# Reading a minibinder's interface with a bacterial MerR-type domain

The target is a bacterial HTH MerR-type domain-containing protein: MLIGQLAERTGVSERQLRYYEQAGLLSSRRRDNGYRDYDDSAERTVRQIRALLAAGLPVRLIRQVLPCALGDGSLRPCPGVLEALRGQLDRLDRRAAELADARQILRHTIAVAENASVRP

The starting design is a 91-residue helical minibinder: MSEREKLEIFREALLELREKIRRAKDKEERDRLFDEAFREMIERGLPEEYFMILIQGIDEKEKNAGDEEEKRRAIDEAFDAILERIERRLQ

Modelled complex:
Amino acid sequence: MLIGQLAERTGVSERQLRYYEQAGLLSSRRRDNGYRDYDDSAERTVRQIRALLAAGLPVRLIRQVLPCALGDGSLRPCPGVLEALRGQLDRLDRRAAELADARQILRHTIAVAENASVRP
Amino acid sequence: MSEREKLEIFREALLELREKIRRAKDKEERDRLFDEAFREMIERGLPEEYFMILIQGIDEKEKNAGDEEEKRRAIDEAFDAILERIERRLQ
């Protein structure tokens, strides 16, 4: 498929698809007319790139994970990928804990303020 | 170079790019500036993921913009968002 069709199917702009390619995350072949041609797996690859970016992975780690990803969502063994993924998960877990703490502080502060409003 | 040092350098590069974008005469010049900045970031080994997030944010906001002023506001908002995200990471 051409870049415009891939962009439409994925909701990712053609500019962003070019950037994915420049960063080594996405590949294409040239047609006889010189246009980029993407195979049937490209749509899945773009979706994987978007998901990994949303999870906060750096491009270097995404580049390592993509070749290890199978079409069914499983991974084949890749050196260092598991350790890197665990590190990213640990970071996300710490962020989640901080957010949970902040939510509790806010809930308590609101409760105190509501009691103060009832009895000025 | 550490991840933190790369992020600090990237933040400064984004601030410079933002000013160039604000001075750009039209969309064609803005697009050229973004493409040039991305190429430079790859060459310098800077964290491309933040630039890709910035561009995704601009693309999403521009879809809803009605005129050039709204597009420029959307671009500024996207820069604000990514710079705030970087600052959280540096803390």

The site is a largely helical patch where the target's Tyr19, Tyr20, Leu25, Leu53 and Val59 offer packing surface, bordered by its Gln16, Gln22 and several arginines. The binder meets it mainly with helices 2 and 3. All structures and binding effects here come from prediction, not from measurements at the bench.

## 1. I53L and Q56E

Both swaps lie in binder helix 3, where Ile53 has no steady contact and Gln56 only grazes the target's Gln16 and Arg50. I'd call the pair a winner for predicted binding, and it becomes the running best.

The new leucine brushes the target's own Leu53, and Glu56 forms a salt bridge with target Arg50. That charge pairing is the likelier explanation, though the swaps aren't tested separately.

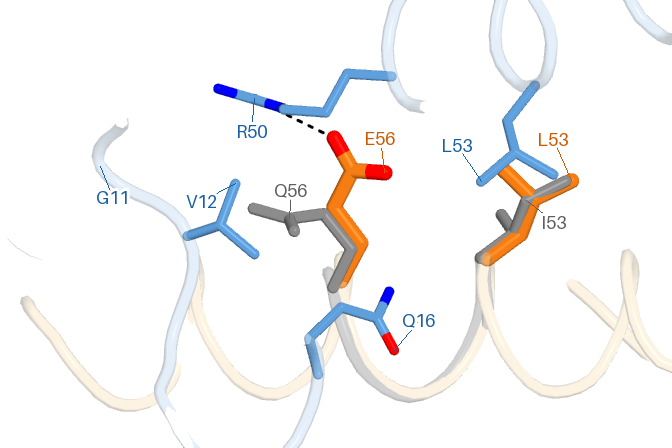
Q56E and I53L near target Gln16, Arg50 and Leu53, with old side chains gray, new ones orange and target residues blue. These views use one predicted model apiece and draw its polar contacts as dashes; the description keeps to bonds found in a majority of the models.

## 2. F34Y and D35V

In binder helix 2, Phe34 lightly touches target Arg15 and Tyr19. Asp35 pairs with target Arg18, and both hydrogen-bonds to Tyr19 and rests against it. With these swaps, predicted binding drops sharply.

The binder adopts a different pose, with Tyr34 against Tyr19 and Val35 against Tyr19 and Gln22. Valine's side chain offers neither charge nor hydrogen bonds, which may be the trouble, but Tyr34 could share the blame.

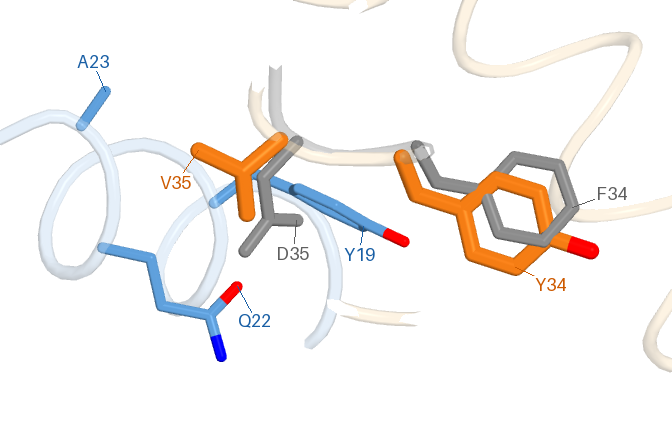
D35V and F34Y near target Tyr19, Gln22 and Ala23, with the old binder laid onto the new pose.

## 3. F51V

The binder's Phe51, in helix 3, lies against target Tyr19. Carrying F51V, the binder is predicted to bind worse than the running best.

Valine still reaches Tyr19, but contacts elsewhere rearrange: binder Asp31 gains a salt bridge to target Arg18, while binder Glu3 loses its bridge to Arg60. A small branched side chain probably supports the tyrosine less well than a broad ring.

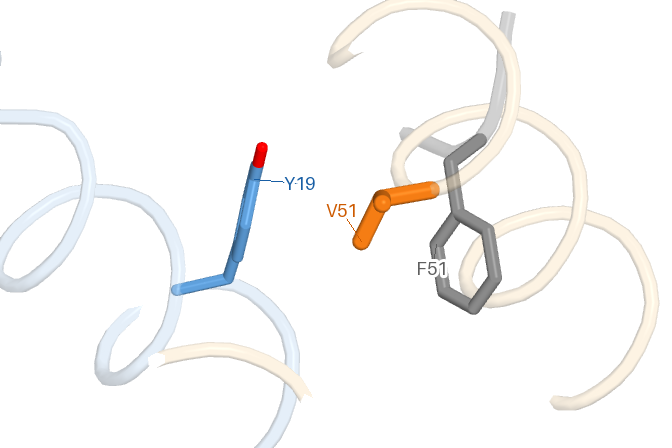
F51V beside target Tyr19.

## 4. F51R and E62R

Phe51, with its Tyr19 contact, changes again, along with binder Glu62, a helix 3 residue with no steady partner. The pair seems to diminish predicted affinity severely.

No reliable pose emerges, so there are no new contacts to read. I suspect that putting a charge into a packing position, and adding arginines near an arginine-rich surface, are both unfavorable, but I can't separate the effects.

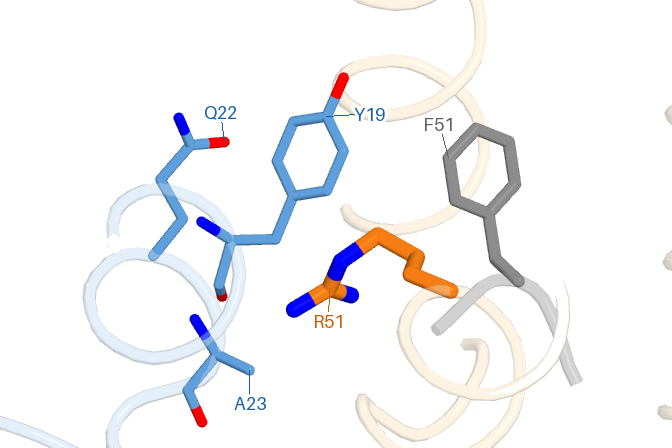
F51R near target Tyr19, Gln22 and Ala23, with the variant laid onto the earlier pose.

## 5. D35E

This swap lengthens the binder's Asp35, partner of target Arg18 and Tyr19, by one methylene. My comment on D35E is that it seems to hurt predicted binding.

Glutamate keeps the salt bridge and the packing but loses the hydrogen bonds to Tyr19. Even a new bridge from binder Glu62 to target Arg15 doesn't compensate. Charge alone appears insufficient here, and aspartate's shorter reach probably matters.

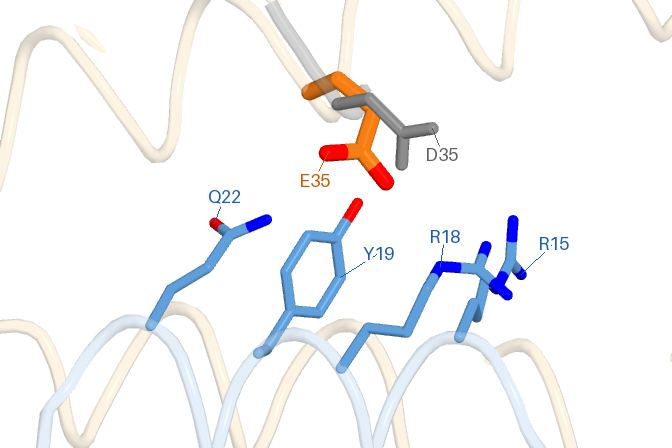
D35E among target Arg15, Arg18, Tyr19 and Gln22.

## 6. D35W

The same aspartate, facing Arg18 and Tyr19, now becomes tryptophan. I'd call D35W a heavy loser for predicted binding.

The complex can't be placed with confidence. A bulky indole presumably crowds the site and cannot reproduce the carboxylate's bonding, which fits the preference for aspartate over valine and glutamate.

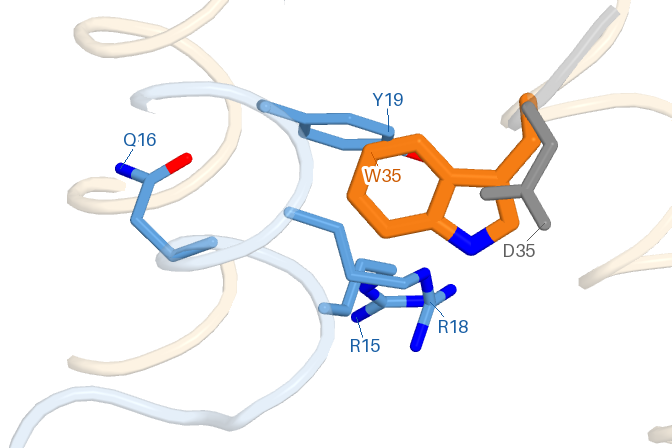
D35W near target Arg15, Arg18 and Tyr19, with the variant laid onto the earlier pose.

## 7. F51Y

This step adds a hydroxyl to the binder's Phe51 ring, which sits against target Tyr19. Predicted binding goes down.

The ring contact survives, but the pose shifts. Binder Asp31 trades target Arg15 for Arg18, and Glu3 loses Arg60. The hydroxyl may be hard to accommodate. With valine and arginine also faring poorly, the position appears to prefer a large, wholly nonpolar side chain.

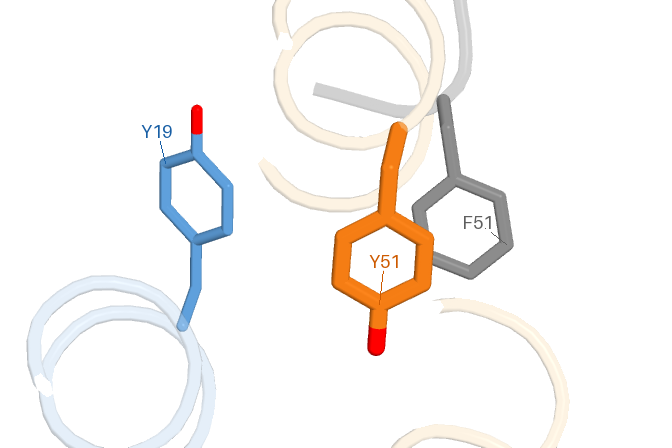
F51Y beside target Tyr19, with the old binder laid onto the new pose.

## 8. E48L

Glu48, in binder helix 3, leans on target Val59 and forms a salt bridge with Arg63. Carrying E48L, the binder is predicted to bind better, and this becomes the running best.

Leucine keeps the Val59 contact and gives up the bridge, while binder Met52 and Ile55 lose their contacts with target Gln16. The contacts alone don't explain the gain. Perhaps covering a valine with leucine is worth more than an exposed ion pair.

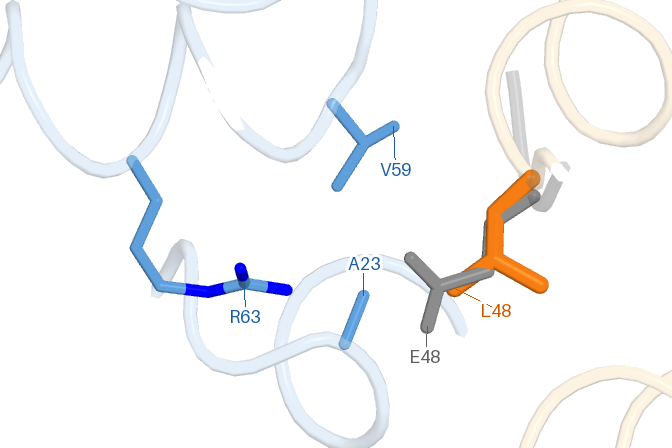
E48L near target Ala23, Val59 and Arg63.

## 9. I55P and R89F

The binder's Ile55, in helix 3, packs against target Arg15 and Tyr19. Its Arg89, in helix 4, sits near the like-charged target Arg91. Together the swaps seem to diminish predicted affinity greatly.

No trustworthy pose results. Proline lacks the amide hydrogen a helix needs, so distortion of helix 3 is my main suspect, although Phe89's part is unknown.

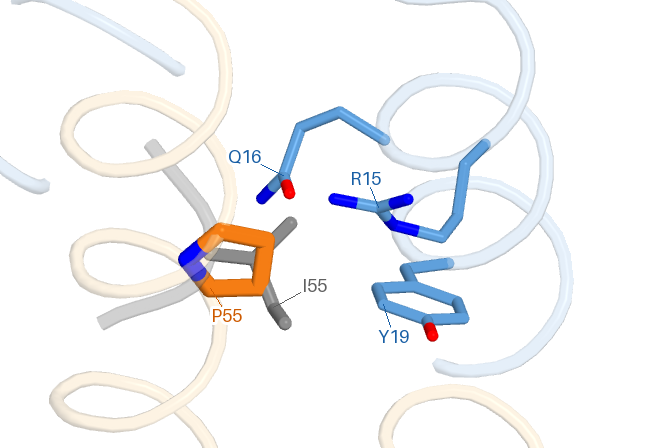
I55P near target Arg15, Gln16 and Tyr19.

## 10. M52L and R89E

Met52, in binder helix 3, nestles among target Tyr20, Leu25, Leu53 and Val59, while binder Arg89 still lies near Arg91. These swaps seem to help predicted binding, and both enter the running best.

Leu52 packs against target Tyr19, Tyr20 and Leu53 and restores a backbone hydrogen bond to Gln16. Binder Ile55 also regains Gln16, though Asp35 loses its bridge to Arg18. Glu89 has no steady contact, but the like-charge pairing is gone. Better packing, less repulsion or both could be responsible.

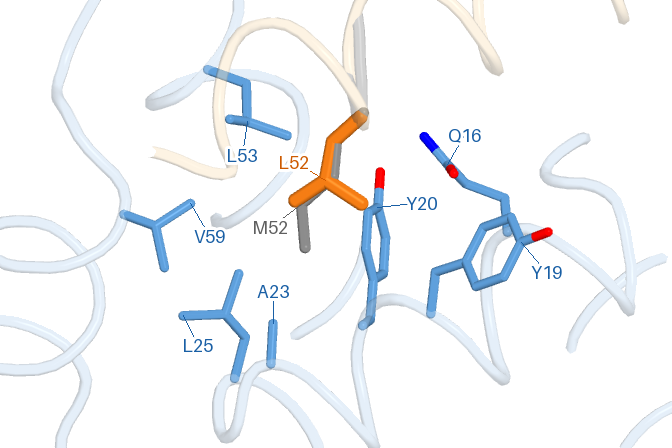
M52L among target Gln16, Tyr19, Tyr20, Leu25, Leu53 and Val59.

## 11. R39E and D80T

Neither Arg39 in binder helix 2 nor Asp80 in helix 4 holds a steady target contact. I'd call the pair neutral for predicted binding, and it isn't kept.

Glu39 just skims target Gln22, Thr80 finds no partner, and binder Asp35 stops packing against Tyr19. These changes are apparently too minor to matter.

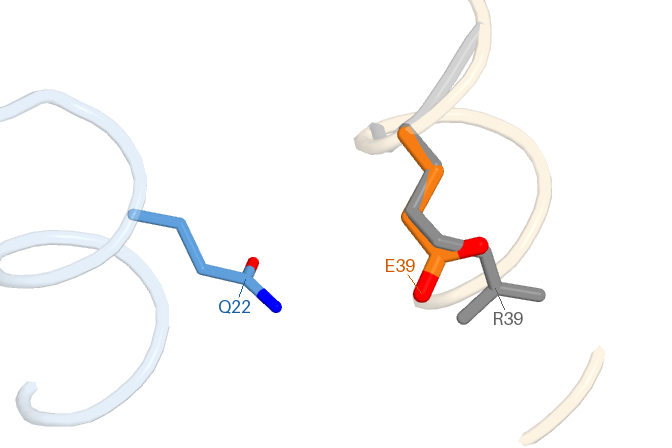
R39E near target Gln22.

## 12. E8K and L15R

The binder's Glu8 and Leu15 sit in helix 1, with no lasting hold on the target. Predicted binding stays about where it is, so the running best stands.

Neither new side chain engages the target. Added positive charge seems tolerable away from the interface.

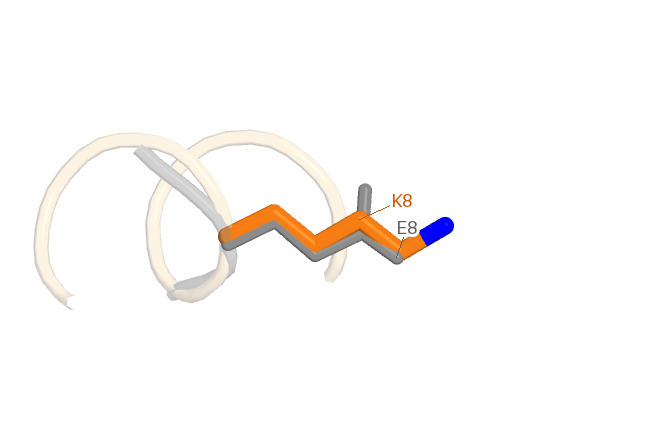
E8K, with no target residue close enough to draw.

## 13. L52P

Binder Leu52 contacts target Tyr19, Tyr20 and Leu53 and makes the backbone hydrogen bond to Gln16. Carrying L52P, the binder is predicted to bind far worse than the running best.

The prediction gives no dependable pose. Proline probably both removes central packing and disrupts the helix that presents the neighboring contacts.

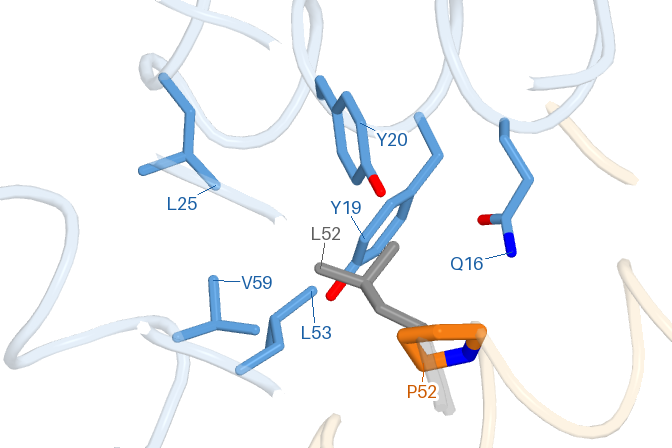
L52P near target Gln16, Tyr19, Tyr20 and Leu53.

## 14. M41L

Met41, in binder helix 2, has no consistent target contact. M41L seems to leave predicted affinity intact, and isn't carried forward.

Leucine makes no contact either, as one might expect of a conservative exchange outside the interface.

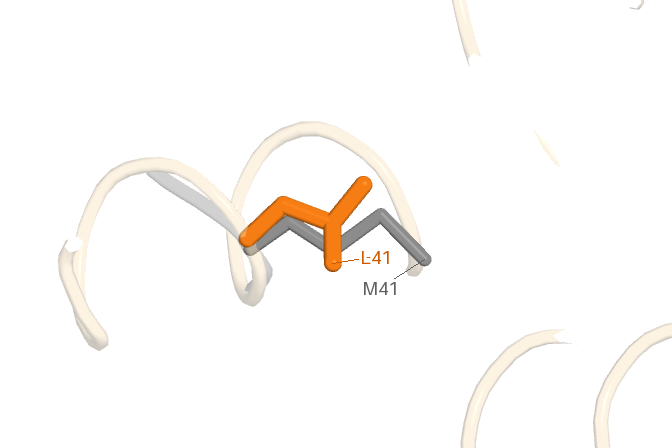
M41L, with no target residue within drawing range.

## 15. D76E and E84A

Asp76 and Glu84 belong to binder helix 4, and neither has a steady target partner. The swaps seem not to matter for predicted binding, leaving the running best unchanged.

Both replacements remain unengaged, so the length and charge of these side chains probably count for little.

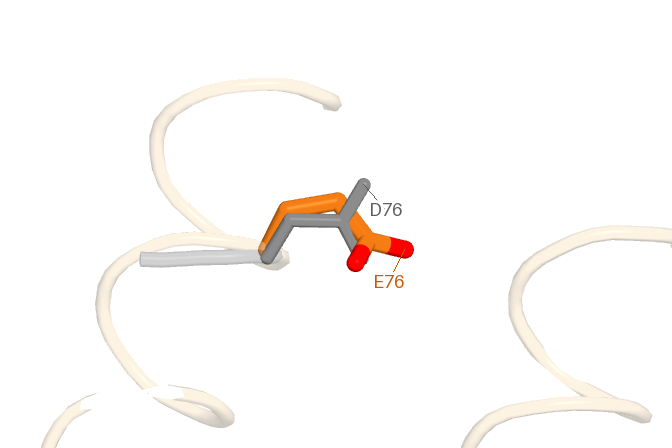
D76E, with no target residue near enough to show.

## 16. E62T and R72K

In the running best, neither Glu62 in binder helix 3 nor Arg72 in helix 4 steadily touches the target. I'd call this pair neutral for predicted binding, and it is set aside.

Thr62 and Lys72 gain no contacts. The acid at 62 looks dispensable, which hints that its loss wasn't the main problem in step 4.

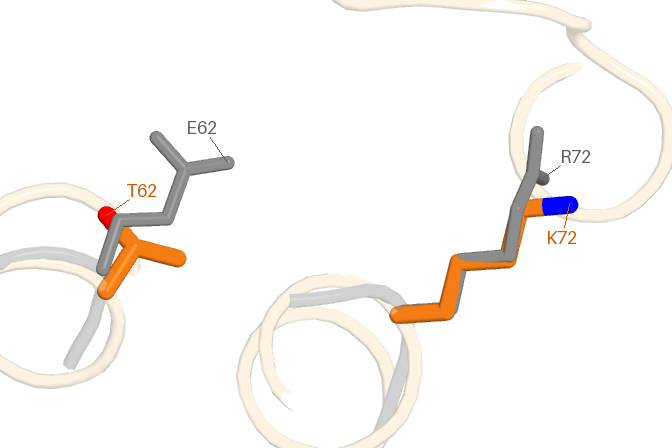
E62T and R72K, with no target residue close enough to draw.

## 17. E68D

Glu68, in binder helix 4, makes no lasting contact with the target. With E68D, predicted binding stays put, and the swap isn't retained.

Aspartate keeps the charge and likewise finds no partner. Unlike at position 35, the acid's length appears unimportant.

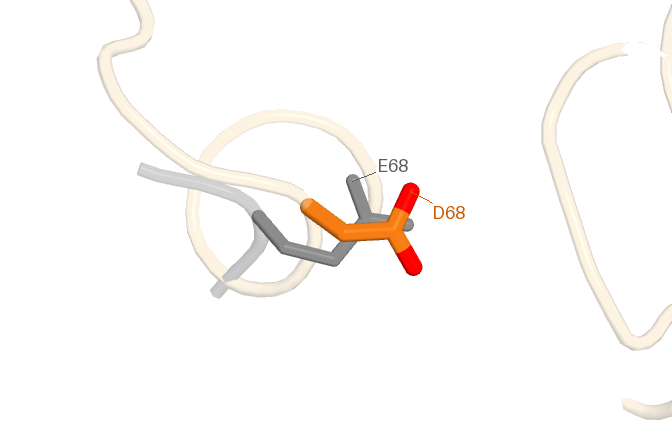
E68D, with no target residue nearby to show.

## What this target wants

The best design comes from step 10 and carries E48L, M52L, I53L, Q56E and R89E: MSEREKLEIFREALLELREKIRRAKDKEERDRLFDEAFREMIERGLPLEYFLLLIEGIDEKEKNAGDEEEKRRAIDEAFDAILERIERELQ

It is predicted to bind far better than the starting design, and its interface is modelled with confidence.

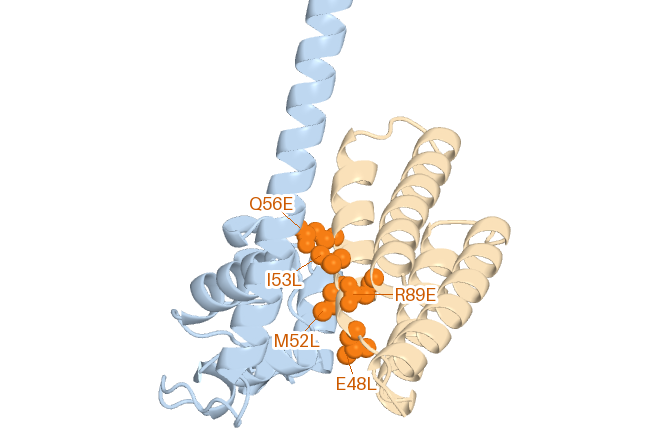
The final complex, with the target pale blue, the binder pale orange and side chains that differ from the start as orange spheres.

The predictions favor a nonpolar face on an unbroken helix 3. Binder Leu48 covers target Ala23 and Val59, Leu52 fits against Tyr19, Tyr20 and Leu53, and the binder's Leu53 meets its namesake. Target Tyr19 is the hub, also contacted by binder Phe38, Phe51 and Ile55. Among the residues tried, the predictions prefer phenylalanine at 51 and a short, hydrogen-bonding aspartate at 35.

Around this core, the favored design matches binder acids to target arginines: Asp31 and Asp59 to Arg15, Glu56 and Glu60 to Arg50, and Glu3 to Arg60. Binder Glu49 hydrogen-bonds to the backbone of target Val59. Not every salt bridge is needed, since those to Arg63 and Arg18 disappear in steps that improve predicted binding.

The predictions argue against proline in the binding helix, smaller or more polar residues at 51, and replacing Asp35. Swaps confined to positions without target contacts make little predicted difference.